Client: The target is an arsenic metallochaperone ArsD family protein from Rhodocyclales.

Target sequence: MEKSVKKIQVFDSAQPTGSGADAGNLAVFADDLAWVAQQGYVVERFNHGLQPLAFAGNPIVKRELDSAGEAALPLIVLNGELALSGRYPNRDELARWMNGAPVPASECCSGGRCC

Starting antibody Fv: VH: QVQLQESGPGLVQPSQSLSITCTVSGFSLASFVFHWVRQSPGKGLEWLGVIYSFDSLRYNAAFISRLSISKDNSKSQVFFKMNSLQTNDTAIYFCVRGGESSSNPEYWGQGTLVTVSA VL: DVLMTQTPLSLPVSLGDQASISCRSSQTLLHRNGNNYLEWYLQKPGQSPKLLIYKASNRASGVPDRFSGSGSGTDFTLKISRVEAADLGVYYCFQRLSNPATFGGGTKLEIK

The predicted pose of the binder on its target:
Amino acid sequence: MEKSVKKIQVFDSAQPTGSGADAGNLAVFADDLAWVAQQGYVVERFNHGLQPLAFAGNPIVKRELDSAGEAALPLIVLNGELALSGRYPNRDELARWMNGAPVPASECCSGGRCC
Amino acid sequence: QVQLQESGPGLVQPSQSLSITCTVSGFSLASFVFHWVRQSPGKGLEWLGVIYSFDSLRYNAAFISRLSISKDNSKSQVFFKMNSLQTNDTAIYFCVRGGESSSNPEYWGQGTLVTVSA
Amino acid sequence: DVLMTQTPLSLPVSLGDQASISCRSSQTLLHRNGNNYLEWYLQKPGQSPKLLIYKASNRASGVPDRFSGSGSGTDFTLKISRVEAADLGVYYCFQRLSNPATFGGGTKLEIK
């Protein structure tokens, strides 16, 4: 049994809109997060407009918002440390953060799960 | 076992609001995305919106002015509200959970028929 | 909005035949990550839709291997190698790359 919990936290803007790569895509990051969860990570995702206390209660998120405002979002916090600000990661970046688990080709992942 | 059940009003008068509750069991609500989809004879299947984990939202722009999706993790419930109904909003409304390995609509409730009639 | 055009609208078959259903999108569904964000569903009368294929070519859990999906970009095909009575109903394609997500108009698979 793993002795540590691995966690990724995503802090979305209230109304995510198309700036930067993939910001306007409906399913791409959501599918990548589903894949991350299958790798044993605890995944949490927060919306600024609906869960403002989750943002205010996180010192990293508060600092980034105080510094850059809405331009700081989306924020990705990995295991309590800032991993990315202002855009969503792609699957290769997520895999690298999880210590390089190979990103399967666009065919189904092992165990019948999708890539 | 994954189960979703929609509970709605059945009959609604024009200009009134629609509220539907989706009660889920067999999984943790917080880990999955939920879509709302409706089906009508005139327009077939229409995707209305999605709530991601912890209430991040996307709505179909045709409905954004009158649609609200939310959830309550402690009650294992997802909520759908739509204002200003008209007769062409008569449809079967579905609550749909995303897949385990992707966010595609996968586990559909039985649907609830909503009839909008004077 | 991405328009999803299915052909044919109705597909009469005999049991045991192969069936082929086409779906064409008005915009590419292929993302630069290599995935096509296209699903196929079957809806039997009086039932909710059931997922058959996700990301163009992957069978959902419990779906028989006589169902296969293919295609990329804007042109997609669902094939059923040997039609059984349980396969009759309306088939829908669905895209979820662009907001709003959109369904095709359906293809009814029915007995001749």
């Amino acid at each position: 049994m793993e002795k540590s919990v691995k966690k990724i936290q995503v802090f979305d803007s209230a109304q995510p809109t198309g700036s930067g790569a993939d910001a306007g895509n409906l399913a791409v990051f959501a599918d990548d997060l589903a894949w991350v969860a299958q790798q044993g990570y605890v995944v949490e995702r927060f919306n600024h407009g609906l869960q403002p206390l989750a943002f205010a209660g996180n010192p990293i998120v508060k600092r980034e918002l105080d510094s850059a405002g809405e331009a700081a979002l989306p924020l990705i916090v990995l295991n309590g440390e800032l991993a990315l600000s202002g855009r969503y990661p792609n699957r290769d970046e997520l895999a690298r953060w999880m210590n390089g688990a190979p990103v399967p080709a666009s065919e189904c992942c092992s165990g019948g799960r999708c890539c | 076992q994954v189960q979703l059940q929609e509970s709605g009003p059945g009959l609604v008068q024009p200009s009134q609001s629609l509220s539907i509750t989706c009660t889920v069991s067999g999984f943790s609500l917080a880990s999955f995305v939920f879509h709302w989809v409706r089906q009508s004879p005139g327009k077939g299947l229409e995707w209305l919106g999605v709530i991601y984990s912890f209430d991040s939202l996307r709505y179909n722009a045709a409905f954004i002015s009158r649609l609200s999706i939310s959830k309550d993790n402690s009650k294992s419930q997802v909520f759908f509200k739509m204002n200003s109904l008209q007769t062409n909003d008569t449809a079967i409304y579905f609550c749909v959970r995303g897949g385990e390995s992707s966010s595609n609509p996968e586990y559909w409730g039985q649907g609830t028929l909503v009839t909008v009639s004077a | 909005d991405v328009l999803m055009t299915q052909t044919p609208l109705s597909l009469p078959v005999s049991l045991g035949d192969q069936a082929s259903i086409s779906c064409r999108s008005s915009q590419t569904l292929l993302h630069r990550n290599g995935n096509n964000y296209l699903e196929w569903y079957l809806q039997k009368p009086g039932q909710s839709p059931k997922l058959l294929i996700y990301k163009a070519s992957n069978r959902a859990s419990g779906v028989p291997d006589r169902f296969s999906g293919s295609g990329s970009g804007t042109d997609f095909t669902l094939k059923i190698s040997r039609v059984e009575a349980a396969d009759l109903g309306v088939y829908y394609c669905f895209q979820r790359l662009s907001n709003p997500a959109t369904f095709g108009g359906g293809t009814k698979l029915e007995i001749k």

Consultant: Every structure and binding effect discussed here is a computed prediction, with no measurement behind it.

Client: Numbering each chain sequentially, with H: for heavy, L: for light and no prefix for the target, what do H:F54V and L:H31F do?

Consultant: The modelled interaction gets weaker. In the starting design, H:F54 in CDR-H2 rests against E44 and R45, and its backbone hydrogen-bonds to Q51. L:H31 in CDR-L1 hydrogen-bonds to D22 and leans on V28. Valine offers less surface, and phenylalanine cannot form that side-chain bond, but the variant's placement is too uncertain to confirm either explanation. The start remains the incumbent.

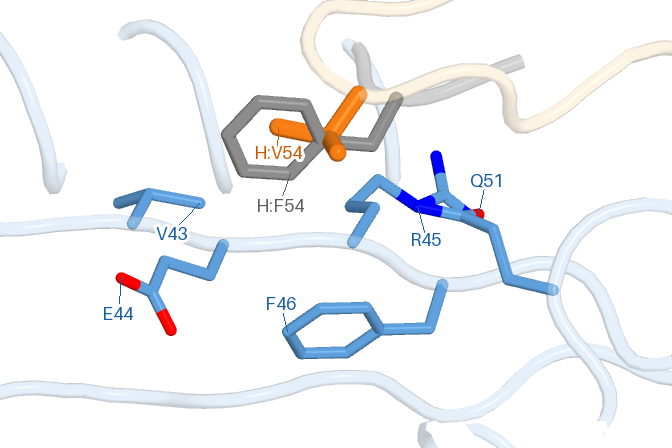
H:F54V near target V43, E44, R45, F46 and Q51, with the old side chain gray, the new one orange and target residues blue. Throughout, dashed lines are the polar contacts of just the one model drawn; the text follows the consensus of the predictions, so the two can differ.

Client: What about H:R58Y with H:S103G?

Consultant: The modelled interaction is essentially unchanged, so the incumbent stays. H:R58 in CDR-H2 hydrogen-bonds to the backbone of A23 and N25 and contacts L26, whereas tyrosine only grazes the target. Glycine in CDR-H3 gives up the bonds from H:S103 to D31. The binder shifts, and H:Y52 trades its bond to the L26 backbone for one to D31, while H:F32 reaches Q38. These gains may offset the losses.

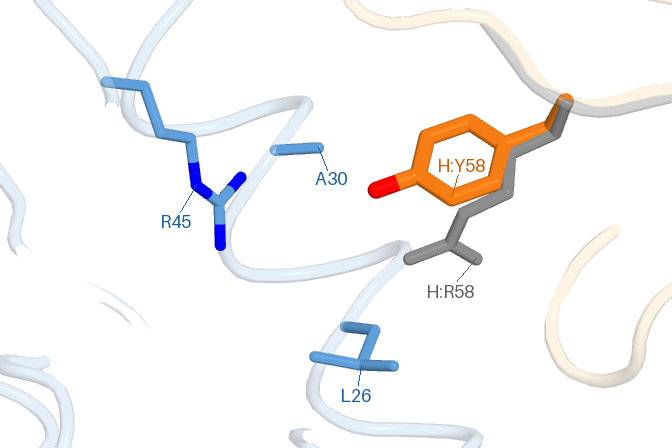
H:R58Y near L26, A30 and R45, with the old binder superimposed on the new pose.

Client: And H:F54E, H:S101G and H:S102A together?

Consultant: This step makes the modelled interaction stronger and becomes the incumbent. H:E54 lies along V43, E44 and R45, without the bond to Q51. Its negative charge may suit R45, although no salt bridge appears. In CDR-H3, H:G101 and H:A102 sit lightly against the helix bearing D31 and A34, where small residues plausibly fit well. Contacts with D12 and L50 disappear, and no single edit can take the credit.

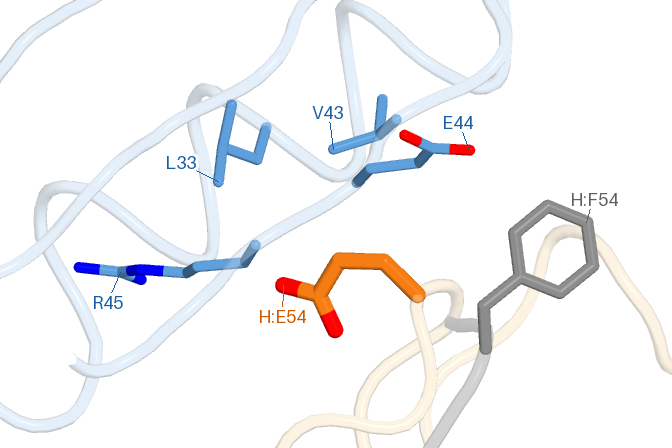
H:F54E beside L33, V43, E44 and R45, with the old binder superimposed on the new pose.

Client: How do L:Y37R and L:L97Y fare?

Consultant: The modelled interaction gets much weaker, and both are dropped. L:Y37 in CDR-L1 covers A27 and V28, while L:L97 in CDR-L3 touches N25 and forms a backbone hydrogen bond with L26. Arginine may suit that nonpolar patch poorly, and tyrosine may crowd the loop, but no reliable pose emerges to show it.

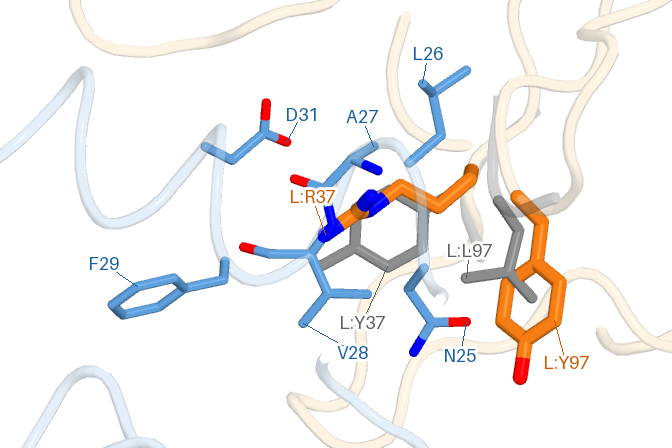
L:Y37R and L:L97Y near N25, L26, A27, V28, F29 and D31, with the variant overlaid on the earlier pose.

Client: Suppose the edits are H:A102K, L:Y37M and L:L97F?

Consultant: Again the modelled interaction is far weaker, and the incumbent holds. Lysine puts a long chain where alanine skims D31 and A34, methionine removes the ring over A27 and V28, and phenylalanine adds bulk beside N25. With the binder's position unresolved, I can only suspect that keeping the light-chain positions hydrophobic is not enough.

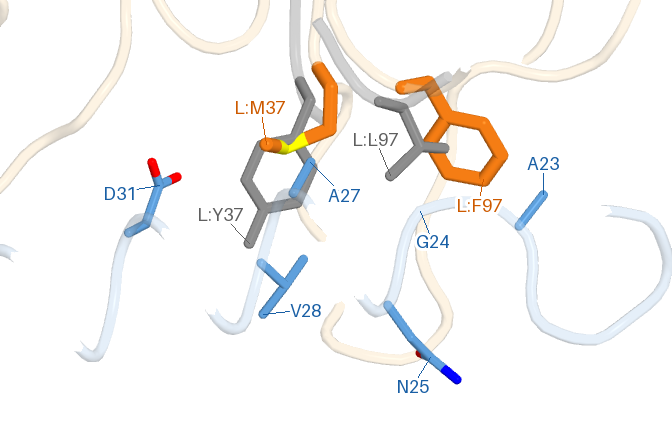
L:L97F and L:Y37M among A23, G24, N25, A27, V28 and D31.

Client: What happens with H:R58Y, H:S103P and L:R32S?

Consultant: They greatly weaken the modelled interaction and are discarded. The new arrangement is uncertain, but proline lacks both the hydroxyl and the backbone NH that H:S103 can offer D31. Serine in CDR-L1 cannot replace the salt bridge from L:R32 to D22. H:R58Y, beside L26, was part of a neutral step earlier, so I suspect its companions more.

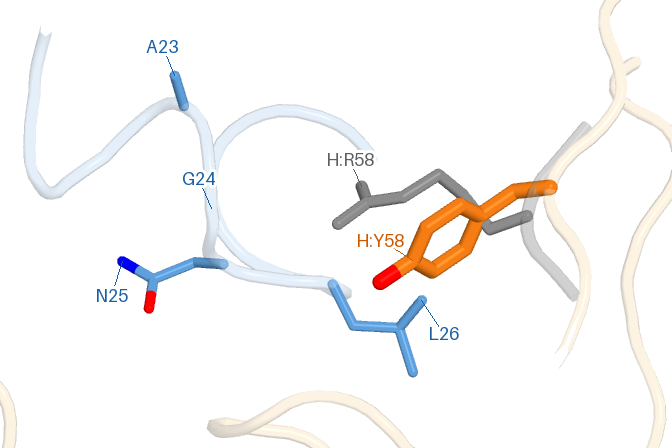
H:R58Y near A23, G24, N25 and L26, with the variant overlaid on the earlier pose.

Client: What comes of L:H31S with L:Y37W?

Consultant: A much weaker modelled interaction, so neither is kept. Serine loses the histidine's bond to D22 and hardly reaches V28. Tryptophan still covers A27 and V28 and extends to D31, but the binder shifts. The lost bond, the larger ring or both could be responsible.

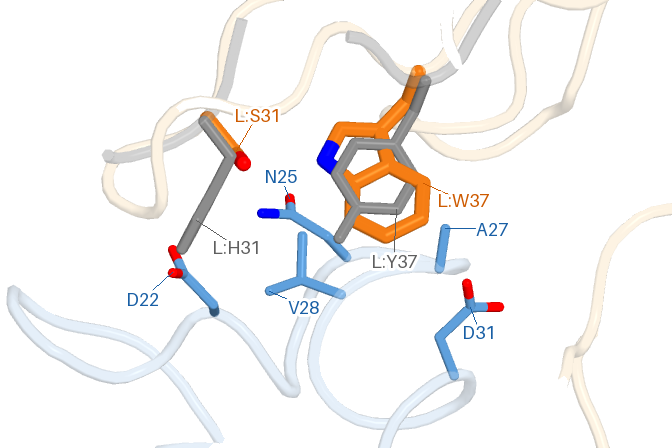
L:Y37W and L:H31S near D22, N25, A27, V28 and D31.

Client: How about H:R58Q and H:S103T?

Consultant: The modelled interaction gets much stronger, making this the incumbent. Glutamine keeps the contact with L26, which is all that arginine retains by this stage. Threonine preserves serine's contact with A30 and its backbone and side-chain bonds to D31, while H:E54 slips away from E44. The contacts hardly explain so large a gain. Threonine's branching may steady the loop, or shedding an unpaired positive charge may help.

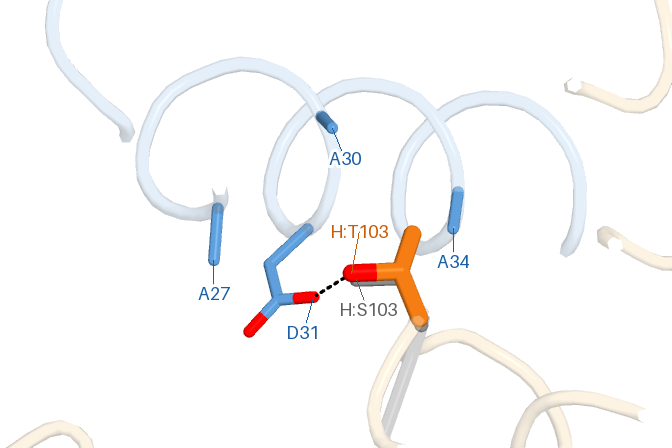
H:S103T beside A27, A30, D31 and A34.

Client: What is the effect of L:H31Q plus L:S98W?

Consultant: The modelled interaction weakens sharply, and the incumbent stands. Glutamine meets V28 just as histidine does here. In CDR-L3, serine brushes L26, and tryptophan only brushes G24 and L26 despite its size. Poorly accommodated bulk is one possibility, but the contacts reveal no clear cause.

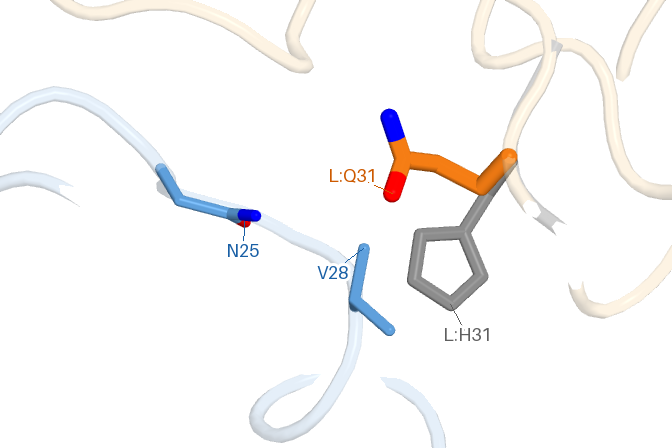
L:H31Q next to N25 and V28.

Client: And H:N104T paired with L:Y37H?

Consultant: That pair leaves the modelled interaction far weaker and is set aside. H:N104 in CDR-H3 has only a glancing contact with D31, whereas L:Y37 sits squarely on A27 and V28. Histidine's smaller, more polar ring may cover them less well, though this is a guess without a dependable pose.

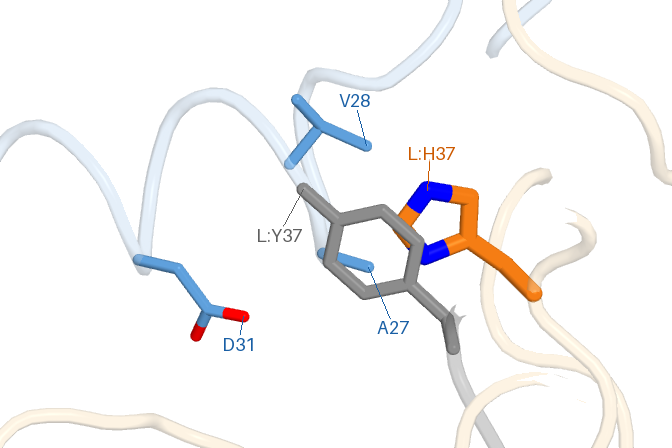
L:Y37H near A27, V28 and D31.

Client: Where do H:Y52E, H:S56L and H:A102P lead?

Consultant: To a much weaker modelled interaction, so the incumbent is retained. H:Y52 in CDR-H2 hydrogen-bonds to the L26 backbone and rests on A30. Glutamate removes its ring and donor hydroxyl, and adds negative charge near an acidic helix. Leucine adds bulk near R45, and proline constrains CDR-H3. The variant cannot be placed with confidence, so any of these could matter.

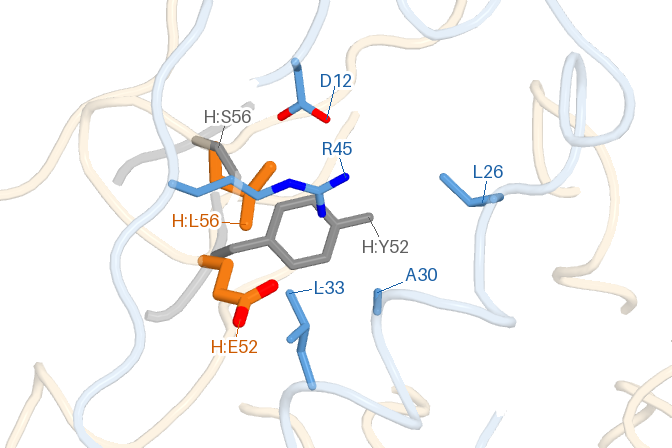
H:Y52E and H:S56L near D12, L26, A30, L33 and R45, with the variant overlaid on the earlier pose.

Client: What do H:V33A and L:S98V do?

Consultant: The modelled interaction gets stronger, and both edits join the incumbent. Position H:33 in CDR-H1 has no lasting target contact before or after, and L:V98 grazes L26 much as serine does. The gains appear elsewhere: H:S56 settles against R45, and H:G101 forms a backbone-to-backbone hydrogen bond with W35. The edits probably act indirectly, by adjusting how the loops sit.

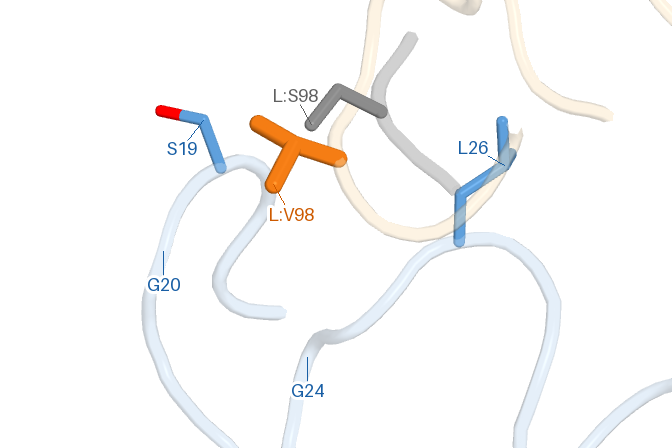
L:S98V near S19, G20, G24 and L26.

Client: How does the design respond to H:E54P, H:Q58N and L:G34E?

Consultant: Its modelled interaction gets weaker, so these are not carried forward. Proline still meets V43 and R45 and adds E44, asparagine still touches L26, and position L:34 in CDR-L1 stays clear of the target. However, the H:G101 bond to W35 and the L:R32 salt bridge to D22 both vanish. The new glutamate might distract L:R32 or reshape its loop.

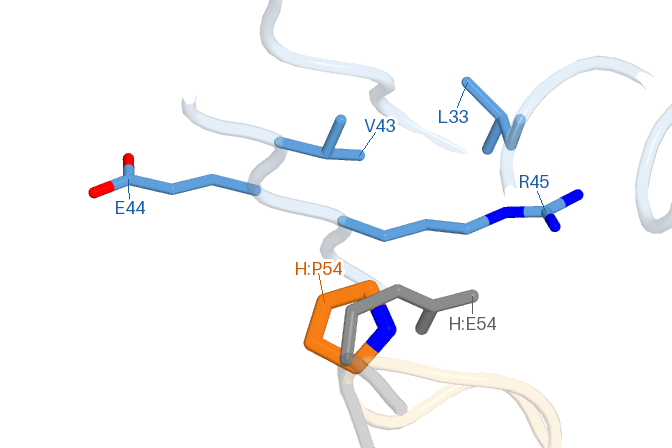
H:E54P beside L33, V43, E44 and R45.

Client: What if H:E54F and H:G101S restore those starting residues?

Consultant: The modelled interaction becomes far weaker, and the incumbent stays. Phenylalanine keeps V43 and R45 and adds L33, but serine loses glycine's backbone bond to W35. The central grip loosens too: H:W47 in the framework leaves L26, H:Y52 loses its bond to L26, and L:R96 in CDR-L3 loses its backbone bond to A27. Even a small side chain at H:101 may hinder close approach to the helix.

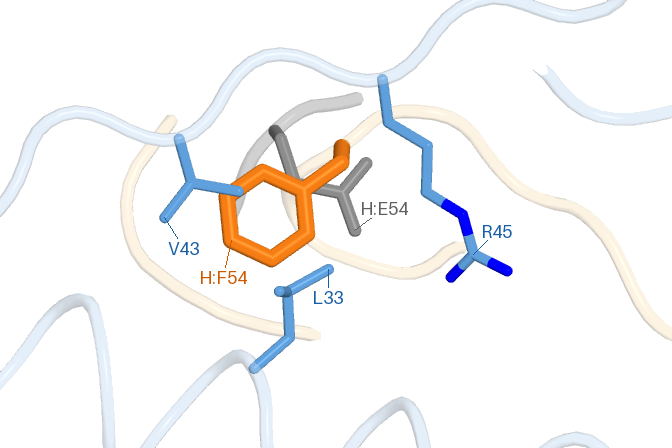
H:E54F beside L33, V43 and R45.

Client: And H:E54Y with L:Y37F?

Consultant: The modelled interaction holds about level, and the incumbent is kept. Tyrosine contacts L33, V43 and R45, while H:S56 loses R45. Phenylalanine covers A27 and V28, suggesting that the ring at L:37 matters more than the hydroxyl. Position H:54 apparently tolerates an aromatic residue, which points toward H:G101S in the previous step without proving it responsible.

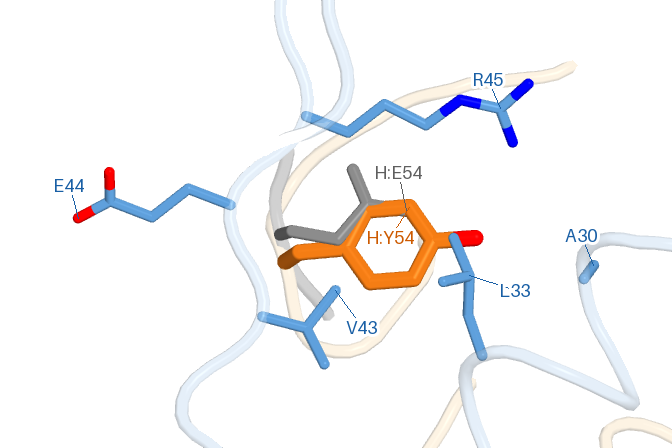
H:E54Y among A30, L33, V43, E44 and R45.

Client: What follows from H:E54M and L:A101F?

Consultant: A large weakening of the modelled interaction, so both are rejected. Methionine keeps V43 and R45 and adds E44. In CDR-L3, alanine just skims L26, whereas phenylalanine presses on A27. Meanwhile H:W47, H:Y52 and H:Q58 all lose their hold on L26, as though the new ring crowds it out.

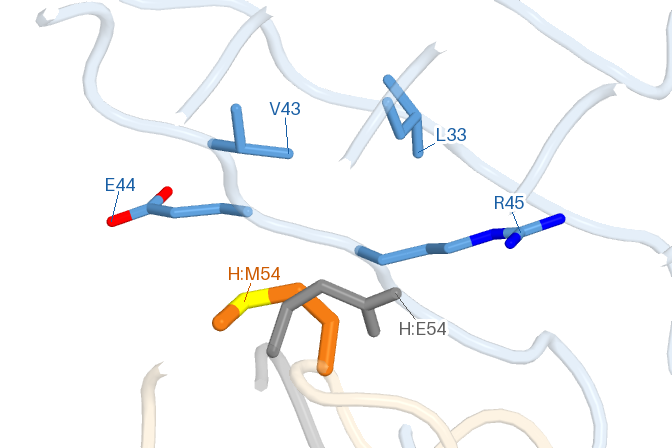
H:E54M beside L33, V43, E44 and R45.

Client: What about H:A102R, L:R96F and L:N99L?

Consultant: Here the modelled interaction gets much weaker, and the incumbent remains. Phenylalanine forfeits the salt bridge from L:R96 to D31 and the backbone bond to A27. H:R102 only grazes D31 and A34, so it supplies no replacement bridge. Leucine loses the contact of L:N99 with L26, which also parts from H:W47, H:Y52 and H:Q58. A new bond from L:H31 to N25 apparently cannot compensate.

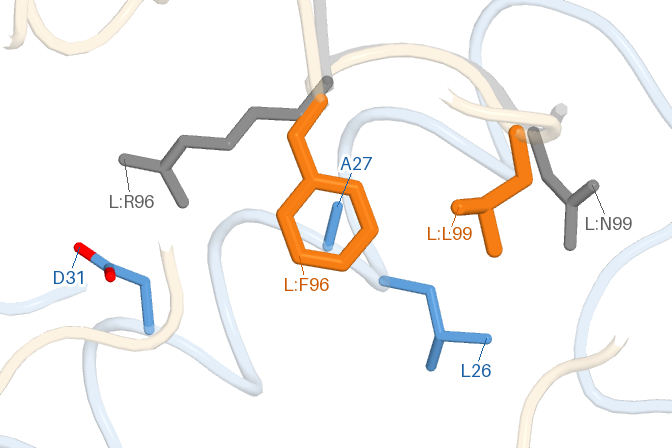
L:R96F and L:N99L near L26, A27 and D31.

Client: Which design is best overall?

Consultant: The incumbent carrying H:V33A, H:F54E, H:R58Q, H:S101G, H:S102A, H:S103T and L:S98V. Its modelled interaction is much stronger than that of the start, and its interface is predicted with confidence.

Final sequences: VH: QVQLQESGPGLVQPSQSLSITCTVSGFSLASFAFHWVRQSPGKGLEWLGVIYSEDSLQYNAAFISRLSISKDNSKSQVFFKMNSLQTNDTAIYFCVRGGEGATNPEYWGQGTLVTVSA VL: DVLMTQTPLSLPVSLGDQASISCRSSQTLLHRNGNNYLEWYLQKPGQSPKLLIYKASNRASGVPDRFSGSGSGTDFTLKISRVEAADLGVYYCFQRLVNPATFGGGTKLEIK

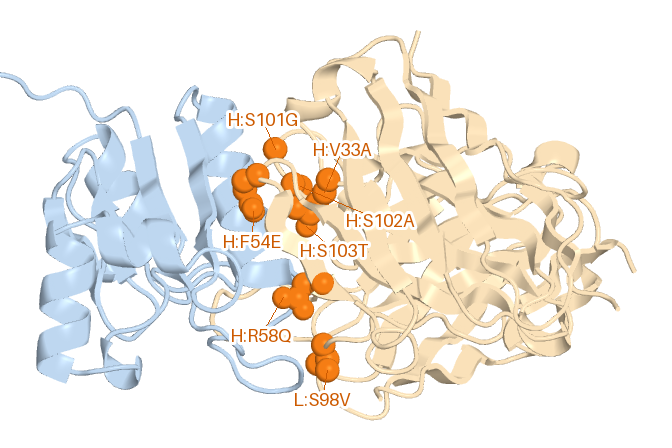
The whole final complex, with the target pale blue, the binder pale orange and side chains that differ from the start as orange spheres.

Client: What does this target want from a binder?

Consultant: The predictions favor a close fit around L26 and the helix that follows it. H:W47, H:Y52, H:Q58 and L:N99 surround L26, while H:Y52, L:L97 and L:R96 hydrogen-bond to the backbone of L26 or A27. A tyrosine or phenylalanine ring at L:37 suits A27 and V28.

The target's acidic residues call for hydrogen-bond donors and well-placed positive charge: H:T103 and L:R96 for D31, and L:H31 and L:R32 for D22. Small residues are favored along the helix, with glycine at H:101 and alanine at H:102. Position H:54, against V43 and R45, seems more permissive, accepting glutamate or tyrosine.

The predictions argue against extra bulk in CDR-L3, long side chains at H:102, proline at H:102 or H:103, and removing the partners of D22 and D31. A new contact is a poor trade when it loosens the hold on L26. Because every step combines edits, these preferences for individual positions remain inferences.